Side chain changes in a minibinder against Rof

The target is the transcriptional antiterminator Rof from Pseudomonadota.

Target sequence: MNDAAYQPISCVSHERLEFAVLKRQWLNINVKQGEHAGRHRLLPLDVYAREGVEWLEAQTDAGEKLTFRLDWLSF

Starting binder sequence: SPISRRSLRRLIRYAARELRKIKDKEEVRKVAEMRMQRVLDVIEEVTEDEKKIKEYKEFVREGYARVLVRVIAAIENGEEAEEEEEEEED

All structures and binding effects here are model predictions, and experiments might show something different.

The first mutant changes alanine 15 to tyrosine in helix 1 of the starting binder, our reference. The alanine only grazes target Cys11. Per the model, this probably lowers affinity. Tyrosine also just grazes Cys11, while binder Leu11 loses target Glu15, so the ring seems to disturb a neighbor without adding useful contact.

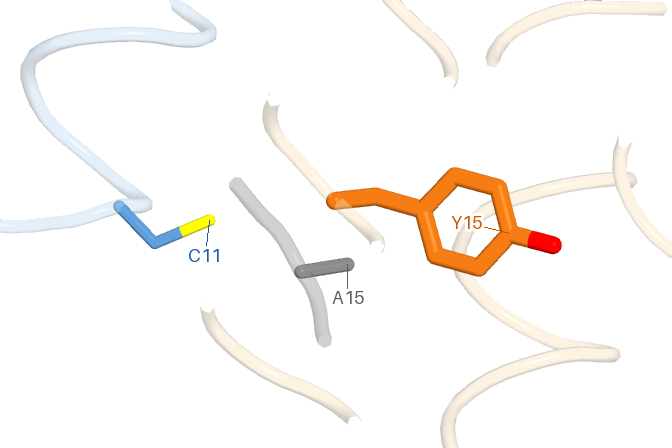
Alanine 15 to tyrosine beside target Cys11, with the old side chain gray, the new one orange and target residues blue. Dashes in these pictures mark polar contacts in a single prediction; the description keeps to bonds found in a majority of the models.

Next, binder glutamate 18, which rests against target Cys11, goes to leucine. The computed result is weaker binding. Leucine keeps that contact, and the distant binder Glu45 stops resting against target Lys23. The contacts offer no clear explanation.

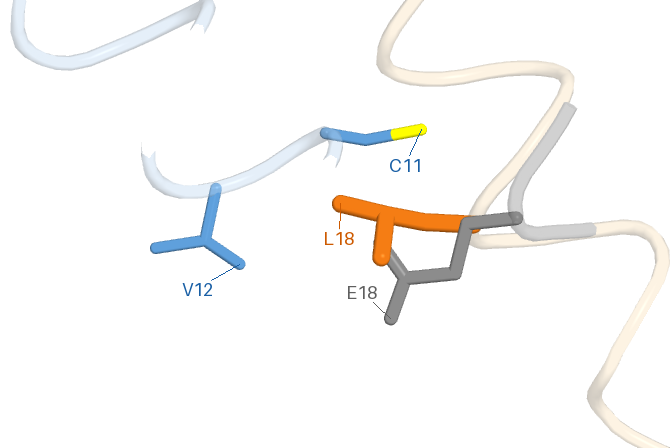
Glutamate 18 to leucine, with target Cys11 and Val12.

Binder leucine 11 lies against target Glu15, Glu18 and Phe19, and this mutant changes it to arginine. The complex is likely looser than with the reference. Arginine keeps Glu15, hydrogen bonds to target His14 and forms a salt bridge with target Glu18, but leaves Phe19. Binder Tyr14 and Arg17 also gain contacts. The new polar interactions apparently cannot repay the loss of nonpolar contact with the ring.

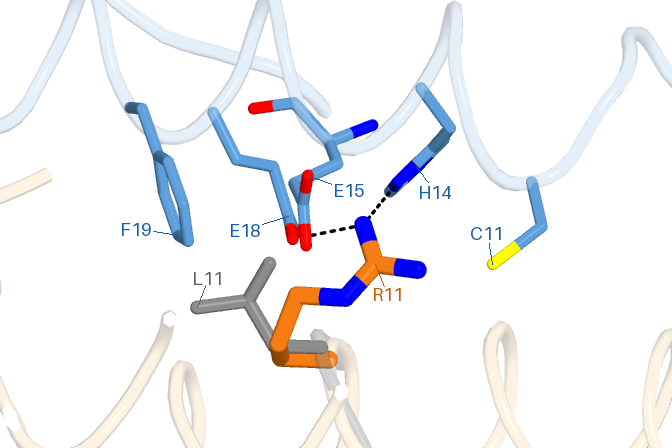
Leucine 11 to arginine, with target Cys11, His14, Glu15, Glu18 and Phe19.

Now two changes come together in helix 1: isoleucine 3 to valine and leucine 11 to valine. The isoleucine touches target Leu22, and the leucine touches target Glu15, Glu18 and Phe19. In short, binding is likely worse. Val3 hardly reaches Leu22, Val11 only brushes target Glu18 and Leu22, and binder Arg10 loses its salt bridge to target Glu18. Both side chains may be too short, though this pair cannot separate their effects.

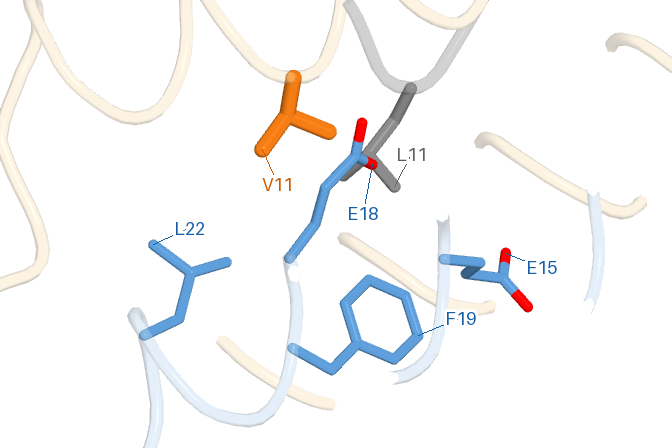
Leucine 11 to valine in the double mutant, with target Glu15, Glu18, Phe19 and Leu22.

Leucine 11 to valine is then made alone, at the same position over target Glu15, Glu18 and Phe19. Predicted binding goes down. Valine again falls short of Phe19, and binder Arg10 and Arg35 lose their salt bridges to target Glu18 and Glu15, respectively. This change is enough to do harm, probably because position 11 needs reach as well as nonpolar character.

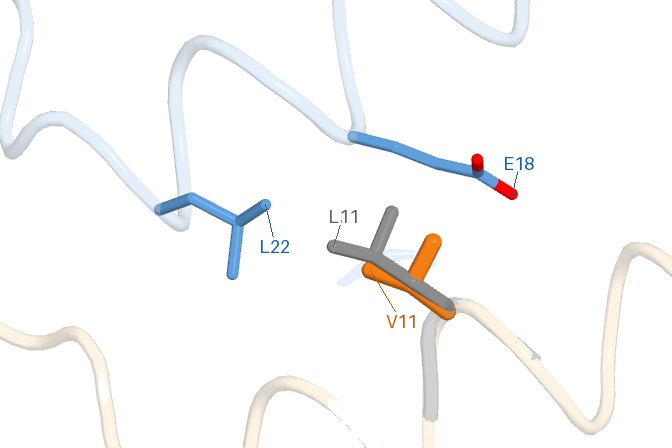
Leucine 11 to valine with target Glu18 and Leu22, the old binder superposed on the new pose.

In helix 2, binder arginine 38 goes to glutamine. The arginine lies along target Glu15 and Phe19 and forms a salt bridge with Glu15. According to the model, affinity probably drops sharply. The mutant cannot be placed reliably on the target, so there are no new contacts to read. Glutamine is shorter and neutral, which suggests that arginine's length, charge or both help anchor the binder.

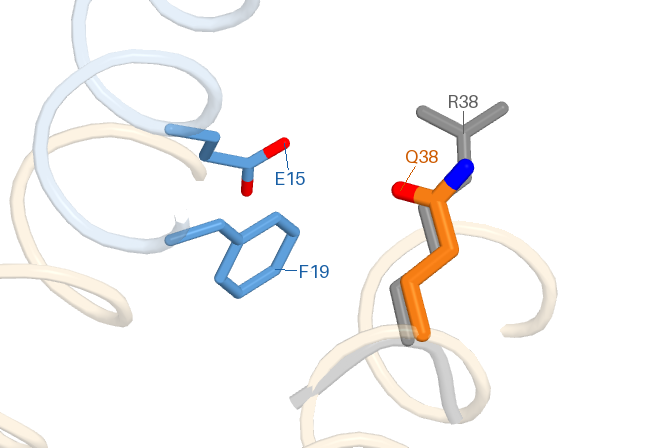
Arginine 38 to glutamine, with target Glu15 and Phe19.

Back at the contact with target Cys11, binder glutamate 18 goes to phenylalanine. Binding is computed to be weaker. The ring touches Cys11, but the pose shifts, with binder Tyr14 gaining a hydrogen bond to target Glu54 and binder Leu11 losing target Glu15. Since leucine also fares worse, a nonpolar replacement seems to offer no advantage here.

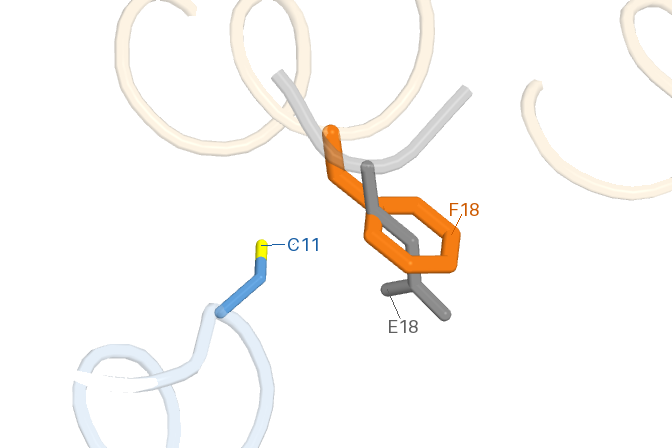
Glutamate 18 to phenylalanine, with target Cys11.

The next mutant combines arginine 10 to tyrosine with arginine 38 to asparagine. Binder Arg10 forms salt bridges with target Glu18 and Asp46 and hydrogen bonds to the backbone of target Val47, while Arg38 meets target Glu15 and Phe19. The complex is likely far looser than with the reference. No dependable binding geometry emerges. Removing positive charges that face an acidic surface is a plausible cause, but we cannot divide the blame.

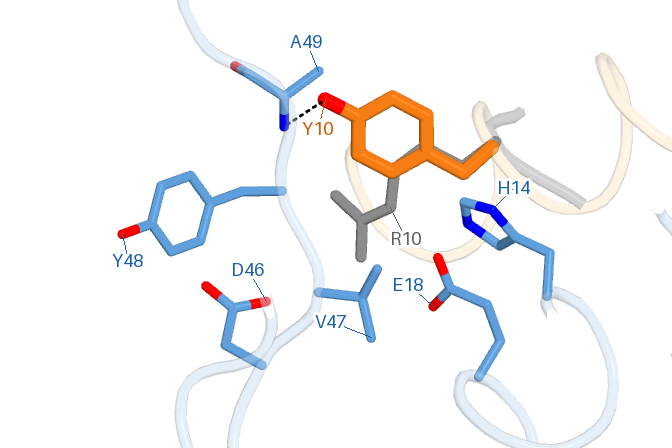
Arginine 10 to tyrosine, with target His14, Glu18, Asp46, Val47, Tyr48 and Ala49.

Another pair is tyrosine 14 to phenylalanine and valine 46 to isoleucine. The binder's tyrosine rests on target His14 and Glu18, and its valine on target Lys23. The upshot is likely worse binding. Phenylalanine keeps both partners and isoleucine adds target Leu22, yet binder Arg10 loses its salt bridge to target Glu18, and binder Leu11 and Glu45 lose contacts too. Even conservative changes may unsettle the fit elsewhere.

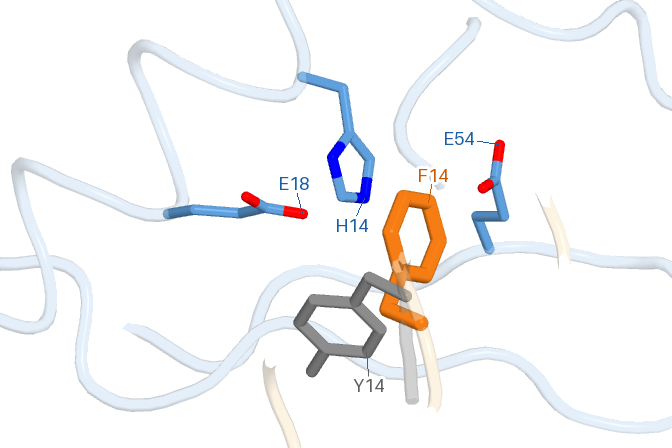
Tyrosine 14 to phenylalanine with target His14, Glu18 and Glu54, the old binder superposed on the new pose.

Serine 4 to isoleucine, in helix 1, comes with glutamate 62 to arginine, in helix 3. Neither original residue has a lasting contact with the target. Predicted binding goes up, and this mutant becomes the reference, carrying both changes forward. Ile4 settles against target Leu22 as binder Ile3 leaves it. Binder Ser7 also meets Leu22, binder Arg6 pairs with target Asp46, and binder Arg10 moves against target Val47. Arg62 stays out of contact. Better seating of helix 1 is a reasonable explanation, but neither change is tested alone.

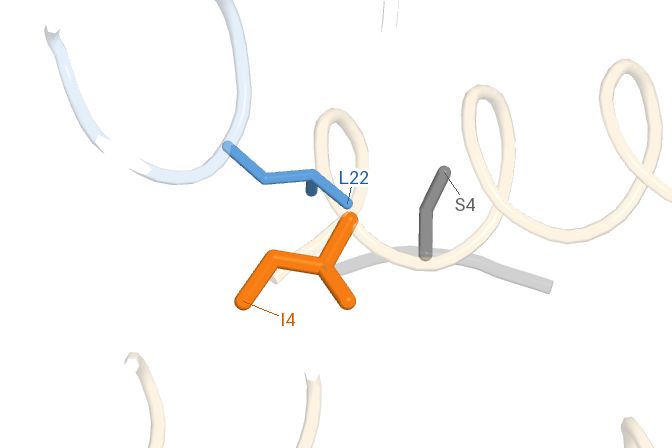
Serine 4 to isoleucine, with target Leu22.

In this reference, binder arginine 10 goes to leucine. The arginine pairs with target Glu18 and Asp46, lies against target Val47 and hydrogen bonds to its backbone. The model suggests that affinity falls. Leucine makes only glancing contact with target His14, Glu18, Val47 and Tyr48. It can form neither salt bridges nor side chain hydrogen bonds, which probably accounts for the loss.

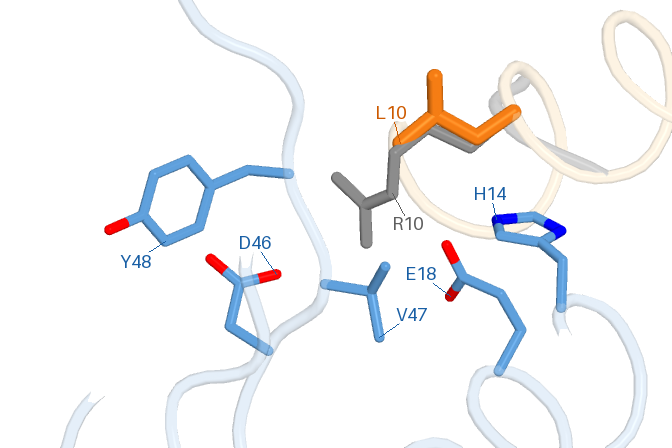
Arginine 10 to leucine, with target His14, Glu18, Asp46, Val47 and Tyr48.

Next come arginine 17 to phenylalanine and glutamate 18 to methionine. Binder Arg17 touches target Pro8 and pairs with target Glu54, while binder Glu18 touches target Cys11. The calculation gives weaker binding. Both new residues meet Cys11, and methionine also reaches target Glu15, but the Glu54 salt bridge is gone, as is the one from binder Arg38 to Glu15. Trading charge pairs for nonpolar contact seems unprofitable here.

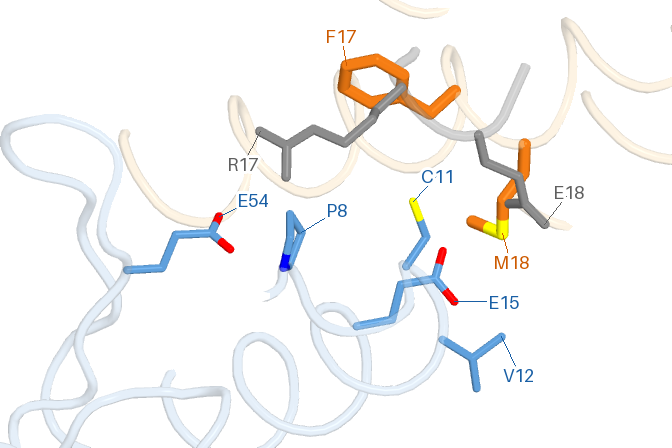
Arginine 17 to phenylalanine and glutamate 18 to methionine, with target Pro8, Cys11, Val12, Glu15 and Glu54.

Binder valine 42, in helix 2, nestles among target Phe19, Leu22 and Lys23, and here it becomes glutamate. The complex is likely much looser than with the reference. Glutamate keeps Phe19 and forms a salt bridge with Lys23, but loses Leu22, and binder Val46 loses Lys23. Shielding a carboxylate from water in this largely nonpolar patch probably costs more than the salt bridge returns.

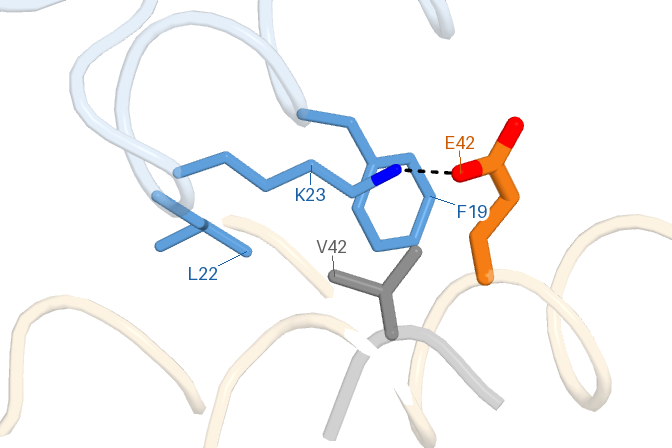
Valine 42 to glutamate, with target Phe19, Leu22 and Lys23.

Binder leucine 11, over target Glu15, Glu18 and Phe19, now goes to methionine. In brief, binding is likely better, and this mutant becomes the reference. Methionine keeps target Glu18 and Phe19 but not Glu15, while binder Val39 loses Phe19 and binder Val42 loses target Leu22. These contacts do not explain the gain. Perhaps the flexible, nonpolar chain fits more comfortably while still reaching Phe19, which arginine and valine fail to do.

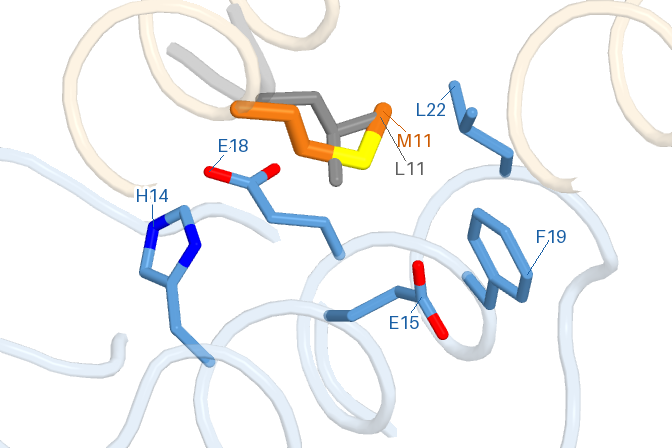
Leucine 11 to methionine, with target His14, Glu15, Glu18, Phe19 and Leu22.

In binder helix 3, glutamate 58 to aspartate is paired with alanine 65 to serine. Neither original residue holds a contact with the target. Predicted binding stays about the same, and the reference is kept. The replacements make no steady contact either, as we might expect of mild changes away from the interface.

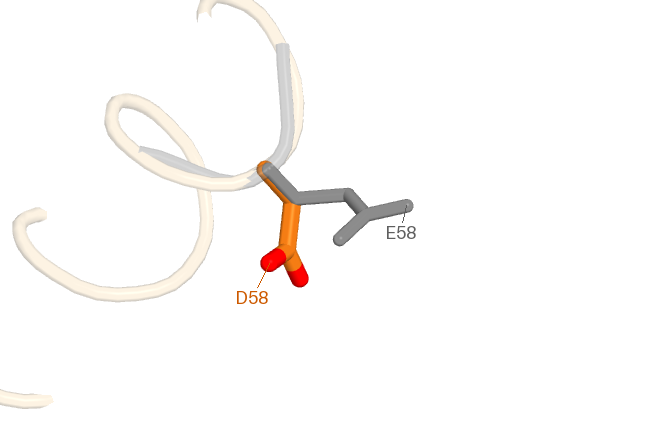
Glutamate 58 to aspartate in the double mutant, with no target residue near enough to draw.

Glutamate 58 to aspartate is also made alone, at the same position off the interface. Per the model, it probably leaves affinity much as it was, and it is not carried forward. Aspartate keeps the charge and stays clear of the target, so there is little for binding to respond to.

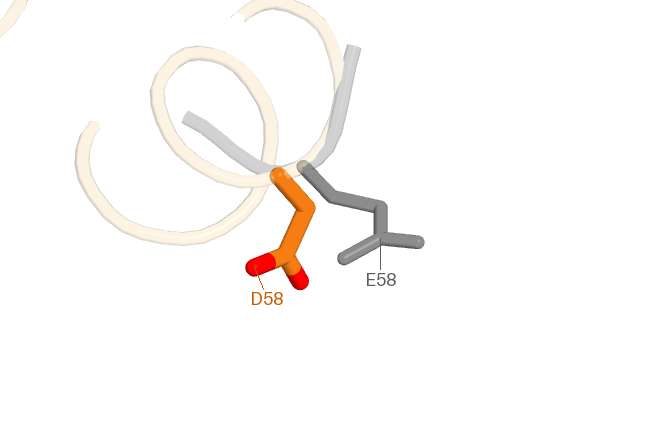
Glutamate 58 to aspartate alone, with no target residue in drawing range.

Tyrosine 14 to methionine is combined with glutamate 18 to alanine. In the current reference, binder Tyr14 lies against target Ile9, Ser10, His14 and Glu54 and hydrogen bonds to Glu54, while binder Glu18 touches target Cys11. Computed binding is far weaker. Methionine reaches only Cys11 and His14, and alanine keeps Cys11. Binder Arg17 leaves target Pro8, though binder Val39 and Val42 regain contacts. Losing tyrosine's broad ring and hydroxyl may matter, but the alanine could contribute too.

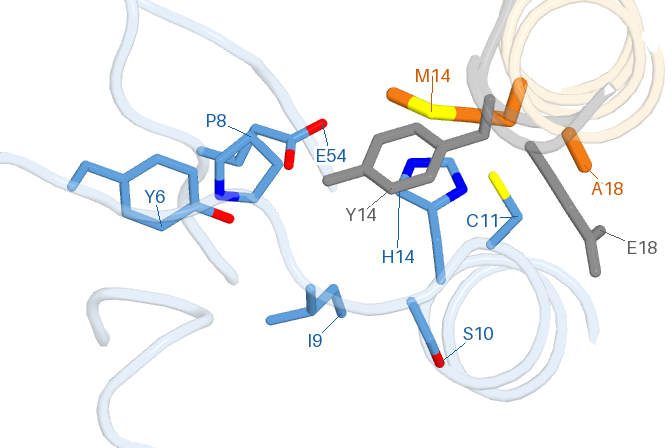
Tyrosine 14 to methionine and glutamate 18 to alanine, with target Tyr6, Pro8, Ile9, Ser10, Cys11, His14 and Glu54.

The best design overall carries serine 4 to isoleucine, leucine 11 to methionine and glutamate 62 to arginine. It is predicted to bind far better than the start, with a confidently modelled interface.

Final binder sequence: SPIIRRSLRRMIRYAARELRKIKDKEEVRKVAEMRMQRVLDVIEEVTEDEKKIKEYKEFVRRGYARVLVRVIAAIENGEEAEEEEEEEED

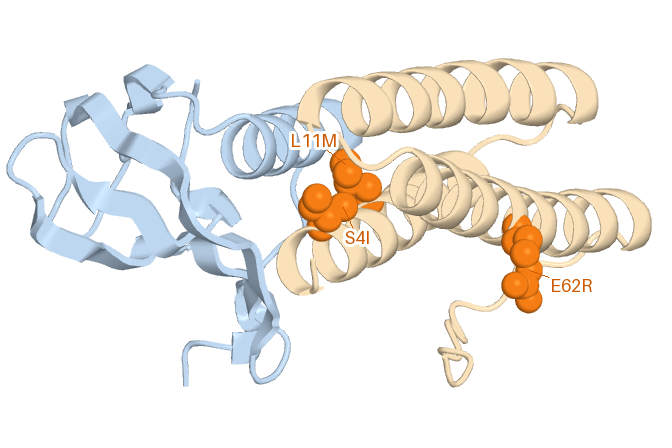
The final complex, with the target pale blue, the binder pale orange and side chains that differ from the start as orange spheres.

For this target, the predictions favor positive charges facing its acidic residues: binder Arg10 for target Glu18 and Asp46, and binder Arg35 and Arg38 for target Glu15. The target's patch of Phe19, Leu22 and Lys23 suits nonpolar partners, with methionine at binder position 11 reaching Phe19 and valines at 42 and 46 alongside, while binder Glu45 pairs with Lys23. Near target Pro8 to His14, they favor keeping binder Tyr14, Arg17 and Glu18, although the first two are only changed in pairs. Binder Ile4 and Arg62 are supported only together, and neither holds a steady contact in the final model.

The predictions argue against removing the charge at binder position 10 or 38, placing glutamate at 42, using a short or charged side chain at 11, or adding aromatic bulk at 15 or 18. A new salt bridge is no guarantee of better predicted binding when it displaces nonpolar contact.